Mutating a Nanobody Against an Anaerofustis Glutaredoxin Domain

The target is a glutaredoxin domain-containing protein from Anaerofustis.

Target sequence: MSFKMYGMNSCIDCINAKKLLKEKNINYELIEITEDTTSMKEFLKLRDNLNEFVKVRQRSTIGVPFFVFDDGKMTFDVDEAIEHYKK

Starting nanobody, numbered sequentially along the chain: EVQLVESGGGVVQPGGSLRLSCAASGSIFSAQLMAWYRQAPGKQRELVALIMRYGGTDSADSVKGRFTISRVNAKDTVYLQMNSLRPEDTALYYCYMIYFIDEPLDDYWGQGTLVTVSS

The predicted pose of the binder on its target:
């Protein structure tokens, strides 16, 4: 049920996702990809290698927010993440 | 539009050193991330080292302790110092830069510089 959210402070979709998660009292681990090298390196490993990111790479988008659950579920959609959290 | 031009590749014996340079056609001061990637024949391109705008650096486990990334903003240049080179470091090395981390992504790749490590 636990999940990580990869995001960055300047991203409006990330800001909105954090706001919604807070409103719903959902606890999660926030990975701010621009705050330190470890977070950036971790995110680039995902972005460079995962099939979920093929369109991200093709479209030259950053790929945040990105949600990764302990059970292996992954999504870019905060509403899907909230739905999965509740299970 | 920014262009990245890599240089400094070549043929070197195992245990040798090379320094790669990546010259940008524009200011690198505001680039959020500068990085070196490499692609060996038959392999996927992989991250080698990164440097954040705030100065933090990191590198792939396979090159830790041997490769050092640095940047000189006044020259709009990023370097990769490669020491203790091994045959498995043979690859095309690419410079990568992100000016702005929002969408659409403002990122740039160089054309690459070849490093060959052989005896």
């Amino acid at each position: 049920m636990s999940f990580k959210m990869y995001g960055m402070n300047s991203c409006i979709d990330c800001i909105n996702a954090k706001k919604l998660l807070k409103e719903k009292n959902i606890n999660y681990e926030l990975i701010e990809i621009t705050e330190d090298t470890t977070s950036m390196k971790e995110f680039l490993k995902l972005r460079d290698n995962l099939n979920e990111f093929v369109k991200v790479r093709q479209r030259s988008t950053i790929g945040v927010p990105f949600f990764v659950f302990d059970d292996g579920k992954m999504t870019f959609d905060v509403d899907e993440a909230i739905e999965h959290y509740k299970k | 539009e920014v262009q990245l031009v890599e240089s400094g590749g070549g043929v070197v014996q195992p245990g040798g050193s090379l320094r790669l340079s990546c010259a940008a056609s524009g200011s690198i001061f505001s680039a959020q991330l500068m990085a070196w990637y490499r692609q060996a024949p038959g392999k996927q391109r992989e991250l080698v080292a990164l440097i954040m705008r705030y100065g933090g650096t990191d590198s792939a486990d396979s090159v830790k302790g041997r490769f050092t990334i640095s940047r000189v903003n006044a020259k709009d240049t990023v370097y990769l110092q490669m020491n203790s080179l091994r045959p498995e470091d043979t690859a095309l090395y690419y410079c990568y830069m992100i000016y702005f981390i929002d969408e659409p992504l403002d990122d740039y790749w160089g054309q690459g510089t070849l490093v060959t490590v052989s005896s």

All structures and binding effects described here are computed predictions, not measurements.

Trial 1 makes two mutations in the binder's CDR3 loop, E103G and P104Y, and the variant is predicted to bind much more tightly. E103 lies against target T61 and hydrogen bonds to the backbone of target I62, while P104 only grazes target S60. After mutation the pose shifts: G103 forms a backbone-to-backbone hydrogen bond with target I12, and Y104 rests against that same residue. Binder I98 now meets target M40 and I62, and binder F100 meets target M8. This nonpolar packing probably outweighs the loss of binder D61's salt bridge to target K41 and binder L105's backbone bond to target S60. Both mutations are carried forward in the current lead.

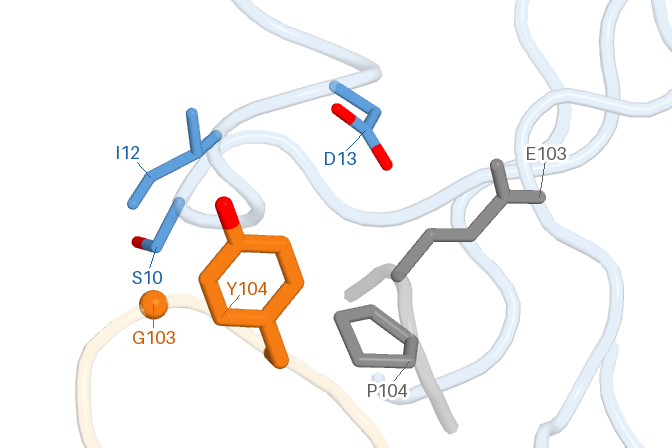
E103G and P104Y near target S10, I12 and D13, with the old binder laid onto the new pose; old side chains are gray, new ones orange and target residues blue. Only one of the repeated predictions is pictured each time, with dashes for its possible hydrogen bonds; only those that persist from model to model count as bonds in the text.

Trial 2, D107G in CDR3, is predicted to improve binding. The aspartate forms a salt bridge with target R47 and touches target S60 and I62. Glycine gives these up for a backbone-to-backbone hydrogen bond with S60, and neighboring binder D106 gains a hydrogen bond to that serine too. With no side chain, glycine may let the main chain fit this target loop closely enough to repay the lost charge pair. D107G joins the current lead.

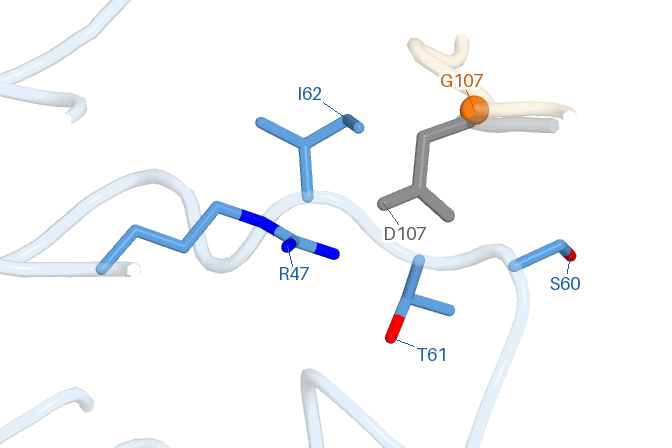
D107G beside target R47, S60, T61 and I62.

Trial 3 introduces M52L in CDR2, and predicted binding is reduced. Methionine sits against target T34, T37 and M40. Leucine keeps these partners and adds target D36, but the hydrogen bonds from binder Y54 to the target T37 backbone and from binder D106 to target S60 disappear. A branched side chain may fit here less easily than flexible methionine, nudging its neighbors out of place. M52 stays.

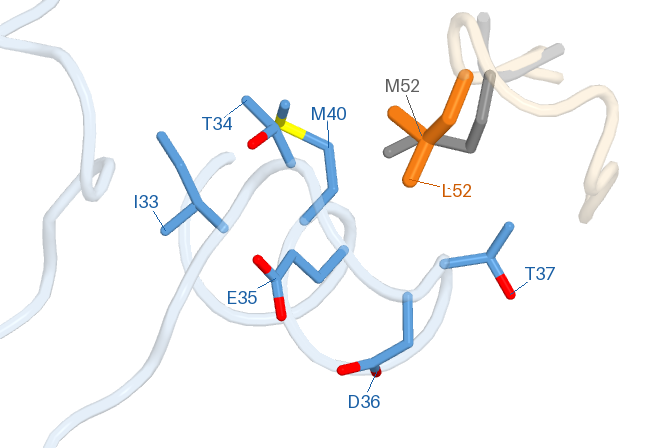
M52L among target T34, D36, T37 and M40.

Trial 4 pairs T57E in CDR2 with G107A, and the predicted effect is strongly negative. Binder position 57 only skims target T37 with either side chain. A107 touches target S60 but lacks glycine's backbone bond to it. In CDR2, M52 and Y54 lose their hold on target T37, and Y54 also leaves target D36. Even a methyl group may crowd position 107, although the two mutations cannot be judged separately. Neither is kept.

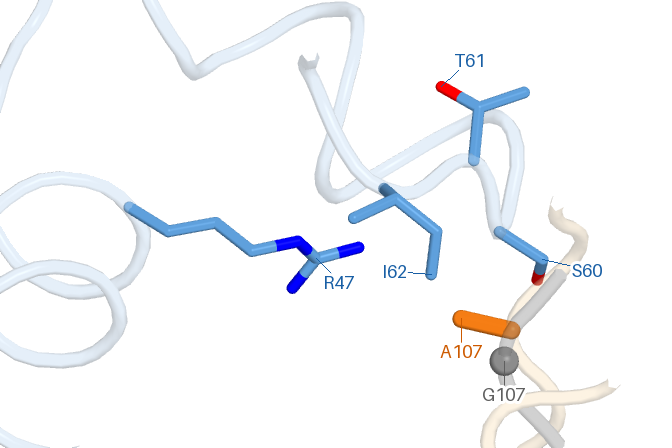
G107A with target R47, S60, T61 and I62.

Trial 5, M52F, is predicted to be strongly deleterious. The variant has no reliable modelled pose, so nothing can be said about what replaces methionine's contacts with target T34, T37 and M40. Taken with the leucine result, this suggests that the site suits a slender, flexible side chain and that hydrophobicity alone is not enough. The current lead is unchanged.

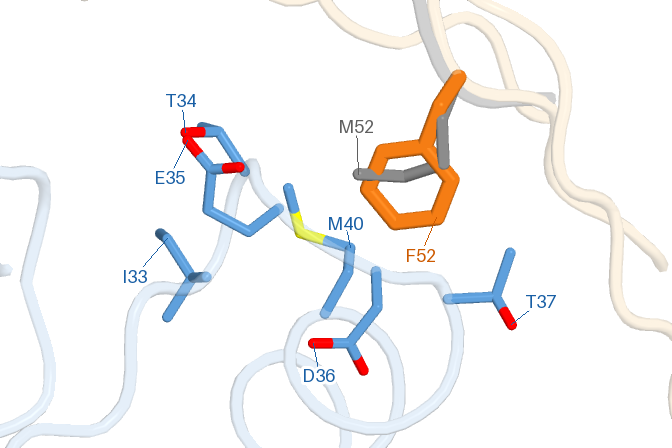
M52F laid onto the earlier design's pose, near target T34, T37 and M40.

In trial 6, the G103R variant is predicted to bind much more weakly. Arginine leans on target I12, but the backbone hydrogen bond to that residue is gone. Binder Q32, D58 and F100 also lose their packing against target T34, K41 and C11, respectively, despite a new hydrogen bond from binder Y96 to target R47. The long side chain seems to obstruct the close approach that glycine allows, and G103 is retained.

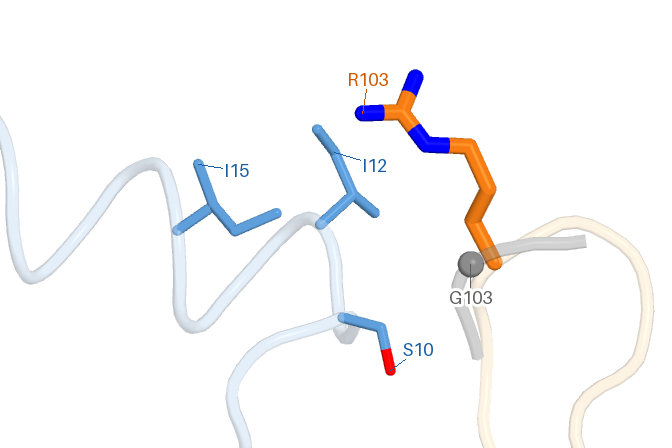
G103R near target S10, I12 and I15.

Trial 7 tests D106S in CDR3, and predicted binding is essentially unchanged. Aspartate's hydrogen bond to target S60 gives way to faint contact with target S60 and I62. Meanwhile, binder L47 reaches target L44, and binder Y96 hydrogen bonds to target R47. Either the lost bond contributes little or these gains offset it. The current lead keeps D106.

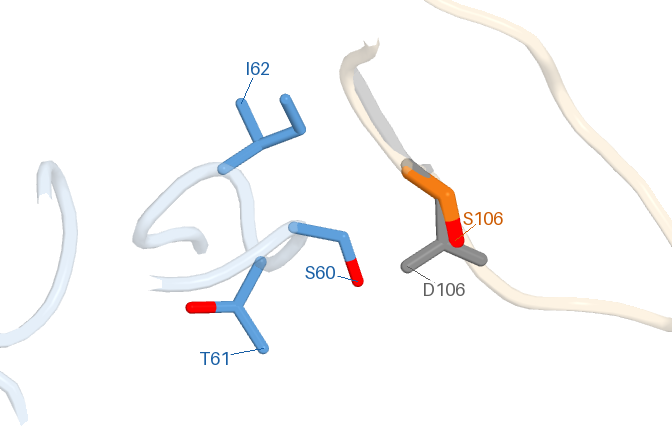
D106S beside target S60, T61 and I62.

Trial 8 combines Y96L and G103L, both in CDR3, and is predicted to impair binding greatly. Y96 lightly brushes target R47 and I62, whereas L96 has no lasting partner. L103, like arginine before it, touches target I12 without the backbone bond. Binder D58 gains a hydrogen bond to target T37, but binder M52 loses contact with that threonine. The pattern again suggests that bulk at 103 is costly, though Y96L may share the blame. Both mutations are dropped.

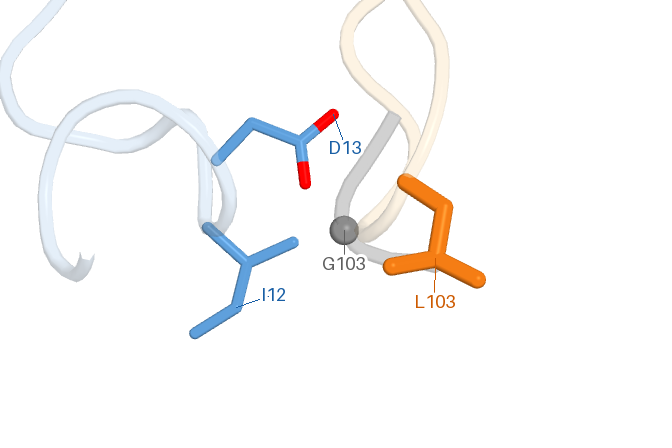
G103L near target I12 and D13, with the old binder laid onto the new pose.

Trial 9, Y104M, has a large negative predicted effect. Tyrosine lies against target I12, but methionine finds no stable contact. The adjacent backbone bond from binder G103 to I12 is lost as well, as are the contacts of binder F100 with target C11 and binder Q32 with target T34. The broad, rigid ring probably both covers the isoleucine and steadies the loop, which a flexible chain does poorly. Y104 remains.

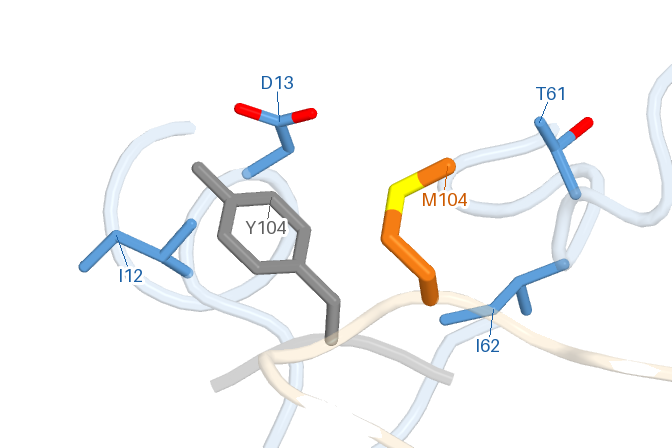
Y104M with target I12, D13, T61 and I62.

Trial 10 makes Y54N in CDR2 together with G107D, and the variant is predicted to bind more weakly. Y54 spreads across target E35 and D36 and hydrogen bonds to the target T37 backbone; the smaller asparagine bonds to the E35 backbone instead. D107 recovers its salt bridge with target R47, at the price of the bonds from binder positions 106 and 107 to target S60. Since this reverses trial 2, G107D could account for the decline, leaving the effect of Y54N uncertain. Neither is adopted.

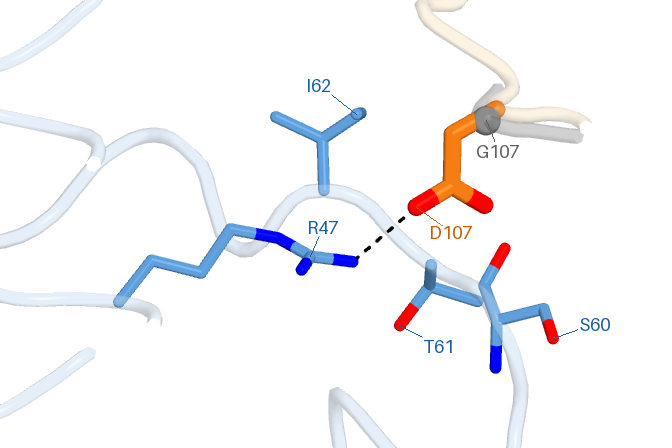
G107D beside target R47, S60, T61 and I62.

With D106S and G107L in trial 11, predicted binding is sharply reduced. Both original residues hydrogen bond to target S60, but the variant cannot be placed on the target with confidence, so its contacts are unknown. Because D106S alone is about neutral, leucine at 107 is the likelier cause, consistent with a need for close backbone approach. The current lead stands.

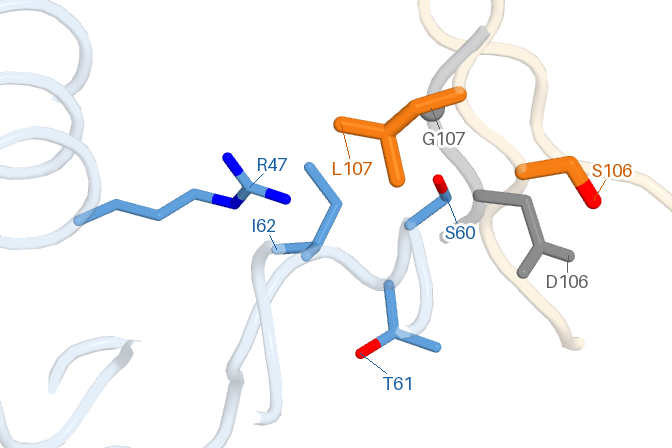
G107L and D106S with target R47, S60, T61 and I62.

Trial 12, G56A in CDR2, is predicted to be roughly neutral. Glycine and alanine both make only marginal contact with target T37. Binder Y54 loses its packing with target D36 and its bond to the T37 backbone, while binder M52 picks up D36 and binder L47 meets target L44. This peripheral position appears to accommodate a methyl group through offsetting adjustments. The mutation is not carried forward.

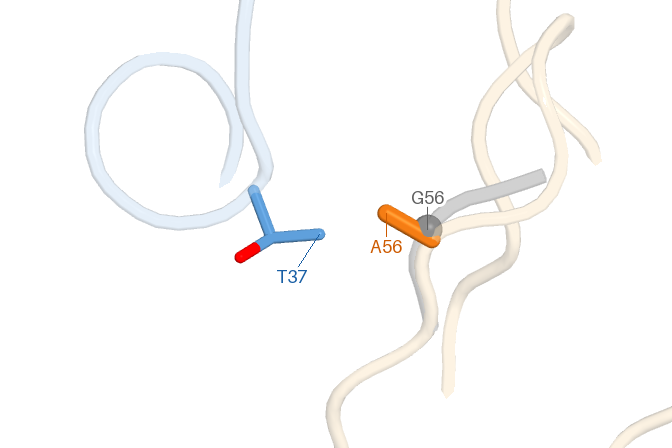
G56A near target T37.

Trial 13 places D102W in CDR3 and is predicted to impair binding severely. Aspartate scarcely reaches target I12, and tryptophan makes no persistent contact despite its size. Binder L47 and Y96 gain contacts, but binder G103 loses its bond to target I12, and binder F100 and Q32 part from target C11 and T34. A residue with little direct contact can still matter, perhaps by supporting the loop's shape. D102 is kept.

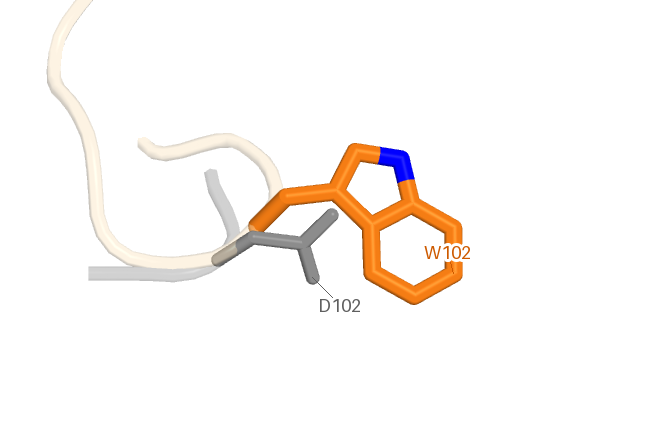
D102W, with no target residue close enough to be drawn.

Trial 14 joins Q32W in CDR1 with G107N, a pair predicted to be highly deleterious. Tryptophan preserves glutamine's contact with target T34 and adds target M8. Asparagine hydrogen bonds to target R47 and the target S60 backbone, and touches target I62. These gains alone do not explain the outcome. The losses may matter more: glycine's own backbone bond to S60, binder D106's bond to the same serine, and binder F100's contact with target C11. The pair is discarded.

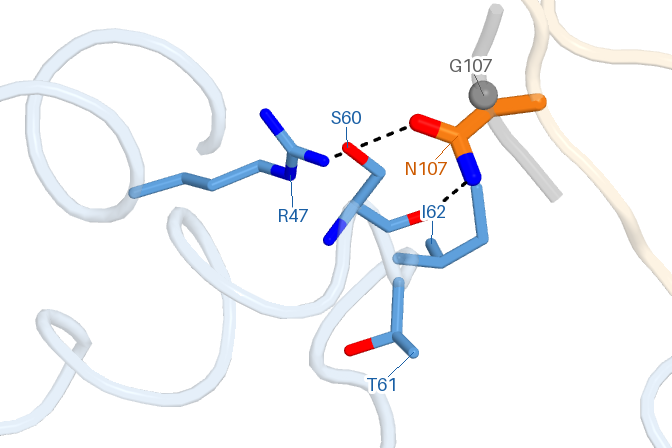
G107N among target R47, S60, T61 and I62.

In trial 15, S59L in CDR2 and I98L in CDR3 give a variant predicted to bind far more weakly. The S59 backbone hydrogen bonds to target K41, whereas L59 has no steady contact. I98 spans target M40 and I62, but leucine, branching one carbon farther out, reaches only I62. An unfavorable approach of binder K64 to the likewise positive K41 disappears without rescuing the design. Either mutation could be responsible, and neither is retained.

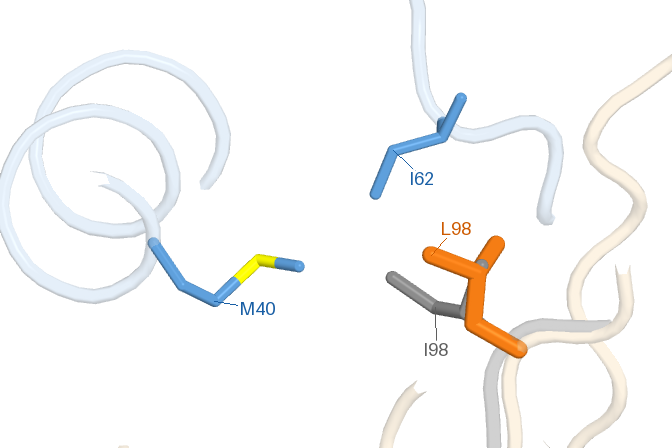
I98L with target M40 and I62.

Trial 16 tests F100Y in CDR3, and the predicted effect is strongly negative. Phenylalanine nestles against target M8, S10 and C11. Tyrosine keeps S10 and hydrogen bonds to its backbone, but leaves both sulfur-containing residues. Binder Q32 and D106 also lose their links to target T34 and S60. Satisfying the added hydroxyl may draw the ring away from the nonpolar surface that suits it. F100 stays.

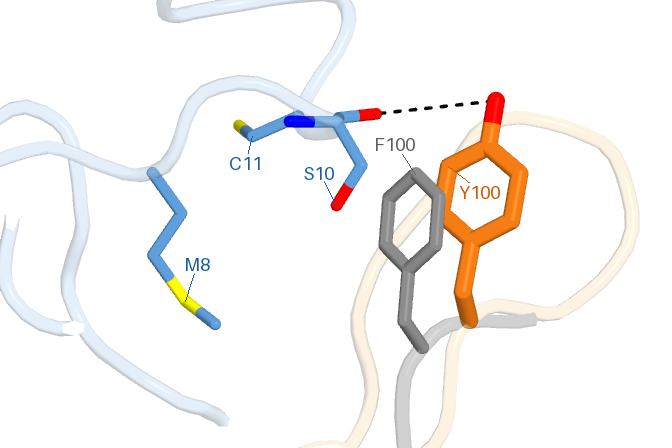
F100Y beside target M8, S10 and C11.

Trial 17 combines F100L with G103S, and predicted binding is greatly reduced. Leucine reaches target S10 but, like tyrosine, misses target M8 and C11. Serine preserves the backbone bond to target I12 and also rests against that residue. New contacts elsewhere, including binder L105 with C11, do not compensate. Loss of the phenyl ring's packing is a plausible cause, though a cost from serine cannot be excluded. Both mutations are set aside.

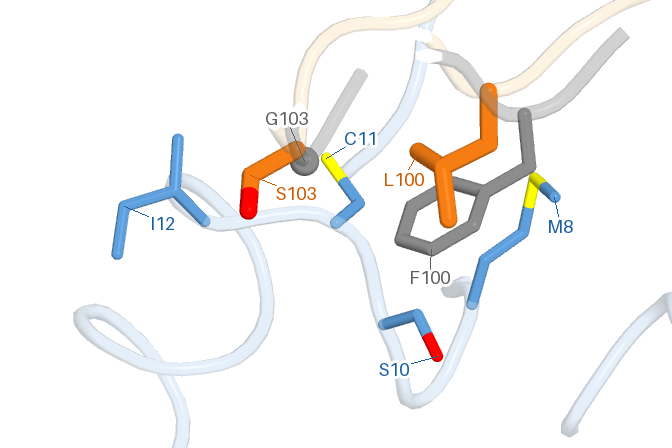
F100L and G103S with target M8, S10, C11 and I12.

The best design overall is the current lead from trial 2, carrying E103G, P104Y and D107G. It has a confidently modelled interface and is predicted to bind much more tightly than the starting nanobody.

Final sequence: EVQLVESGGGVVQPGGSLRLSCAASGSIFSAQLMAWYRQAPGKQRELVALIMRYGGTDSADSVKGRFTISRVNAKDTVYLQMNSLRPEDTALYYCYMIYFIDGYLDGYWGQGTLVTVSS

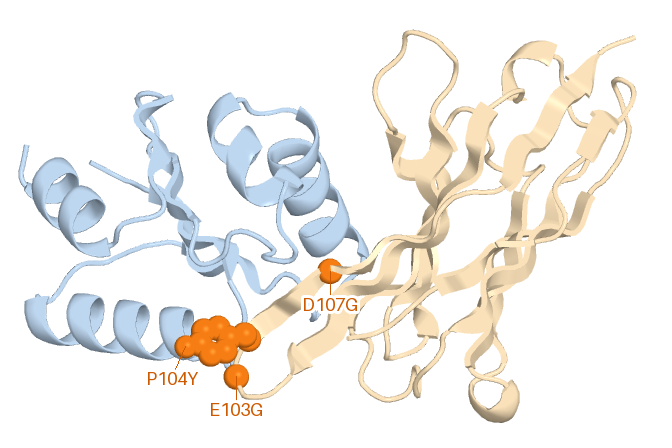
The whole final complex, with the target pale blue, the binder pale orange and the side chains that differ from the start as orange spheres.

Against this target, the predictions favor a CDR3 that combines nonpolar packing with close backbone contact. Binder I98 and L105 cover the surface formed by target M8, M40 and I62. Phenylalanine at binder position 100 suits target M8 and C11, and tyrosine at 104 suits target I12. Glycines at binder positions 103 and 107 make backbone hydrogen bonds to target I12 and S60, the latter in preference to a salt bridge with target R47. In CDR2, the predictions favor flexible methionine at 52 against target T34, T37 and M40, with binder Y54 alongside. Binder D58 and S59 provide polar contacts with target K41, and binder Y37 with target D48, though none of these is tested alone.

The predictions disfavor bulky side chains at binder positions 103 and 107, leucine or phenylalanine at 52, an added hydroxyl at 100, methionine in place of the ring at 104, and tryptophan at 102. Small substitutions at 56 and 106 are tolerated without benefit. In general, they favor preserving the close fit of CDR3 over adding contacts that disturb it.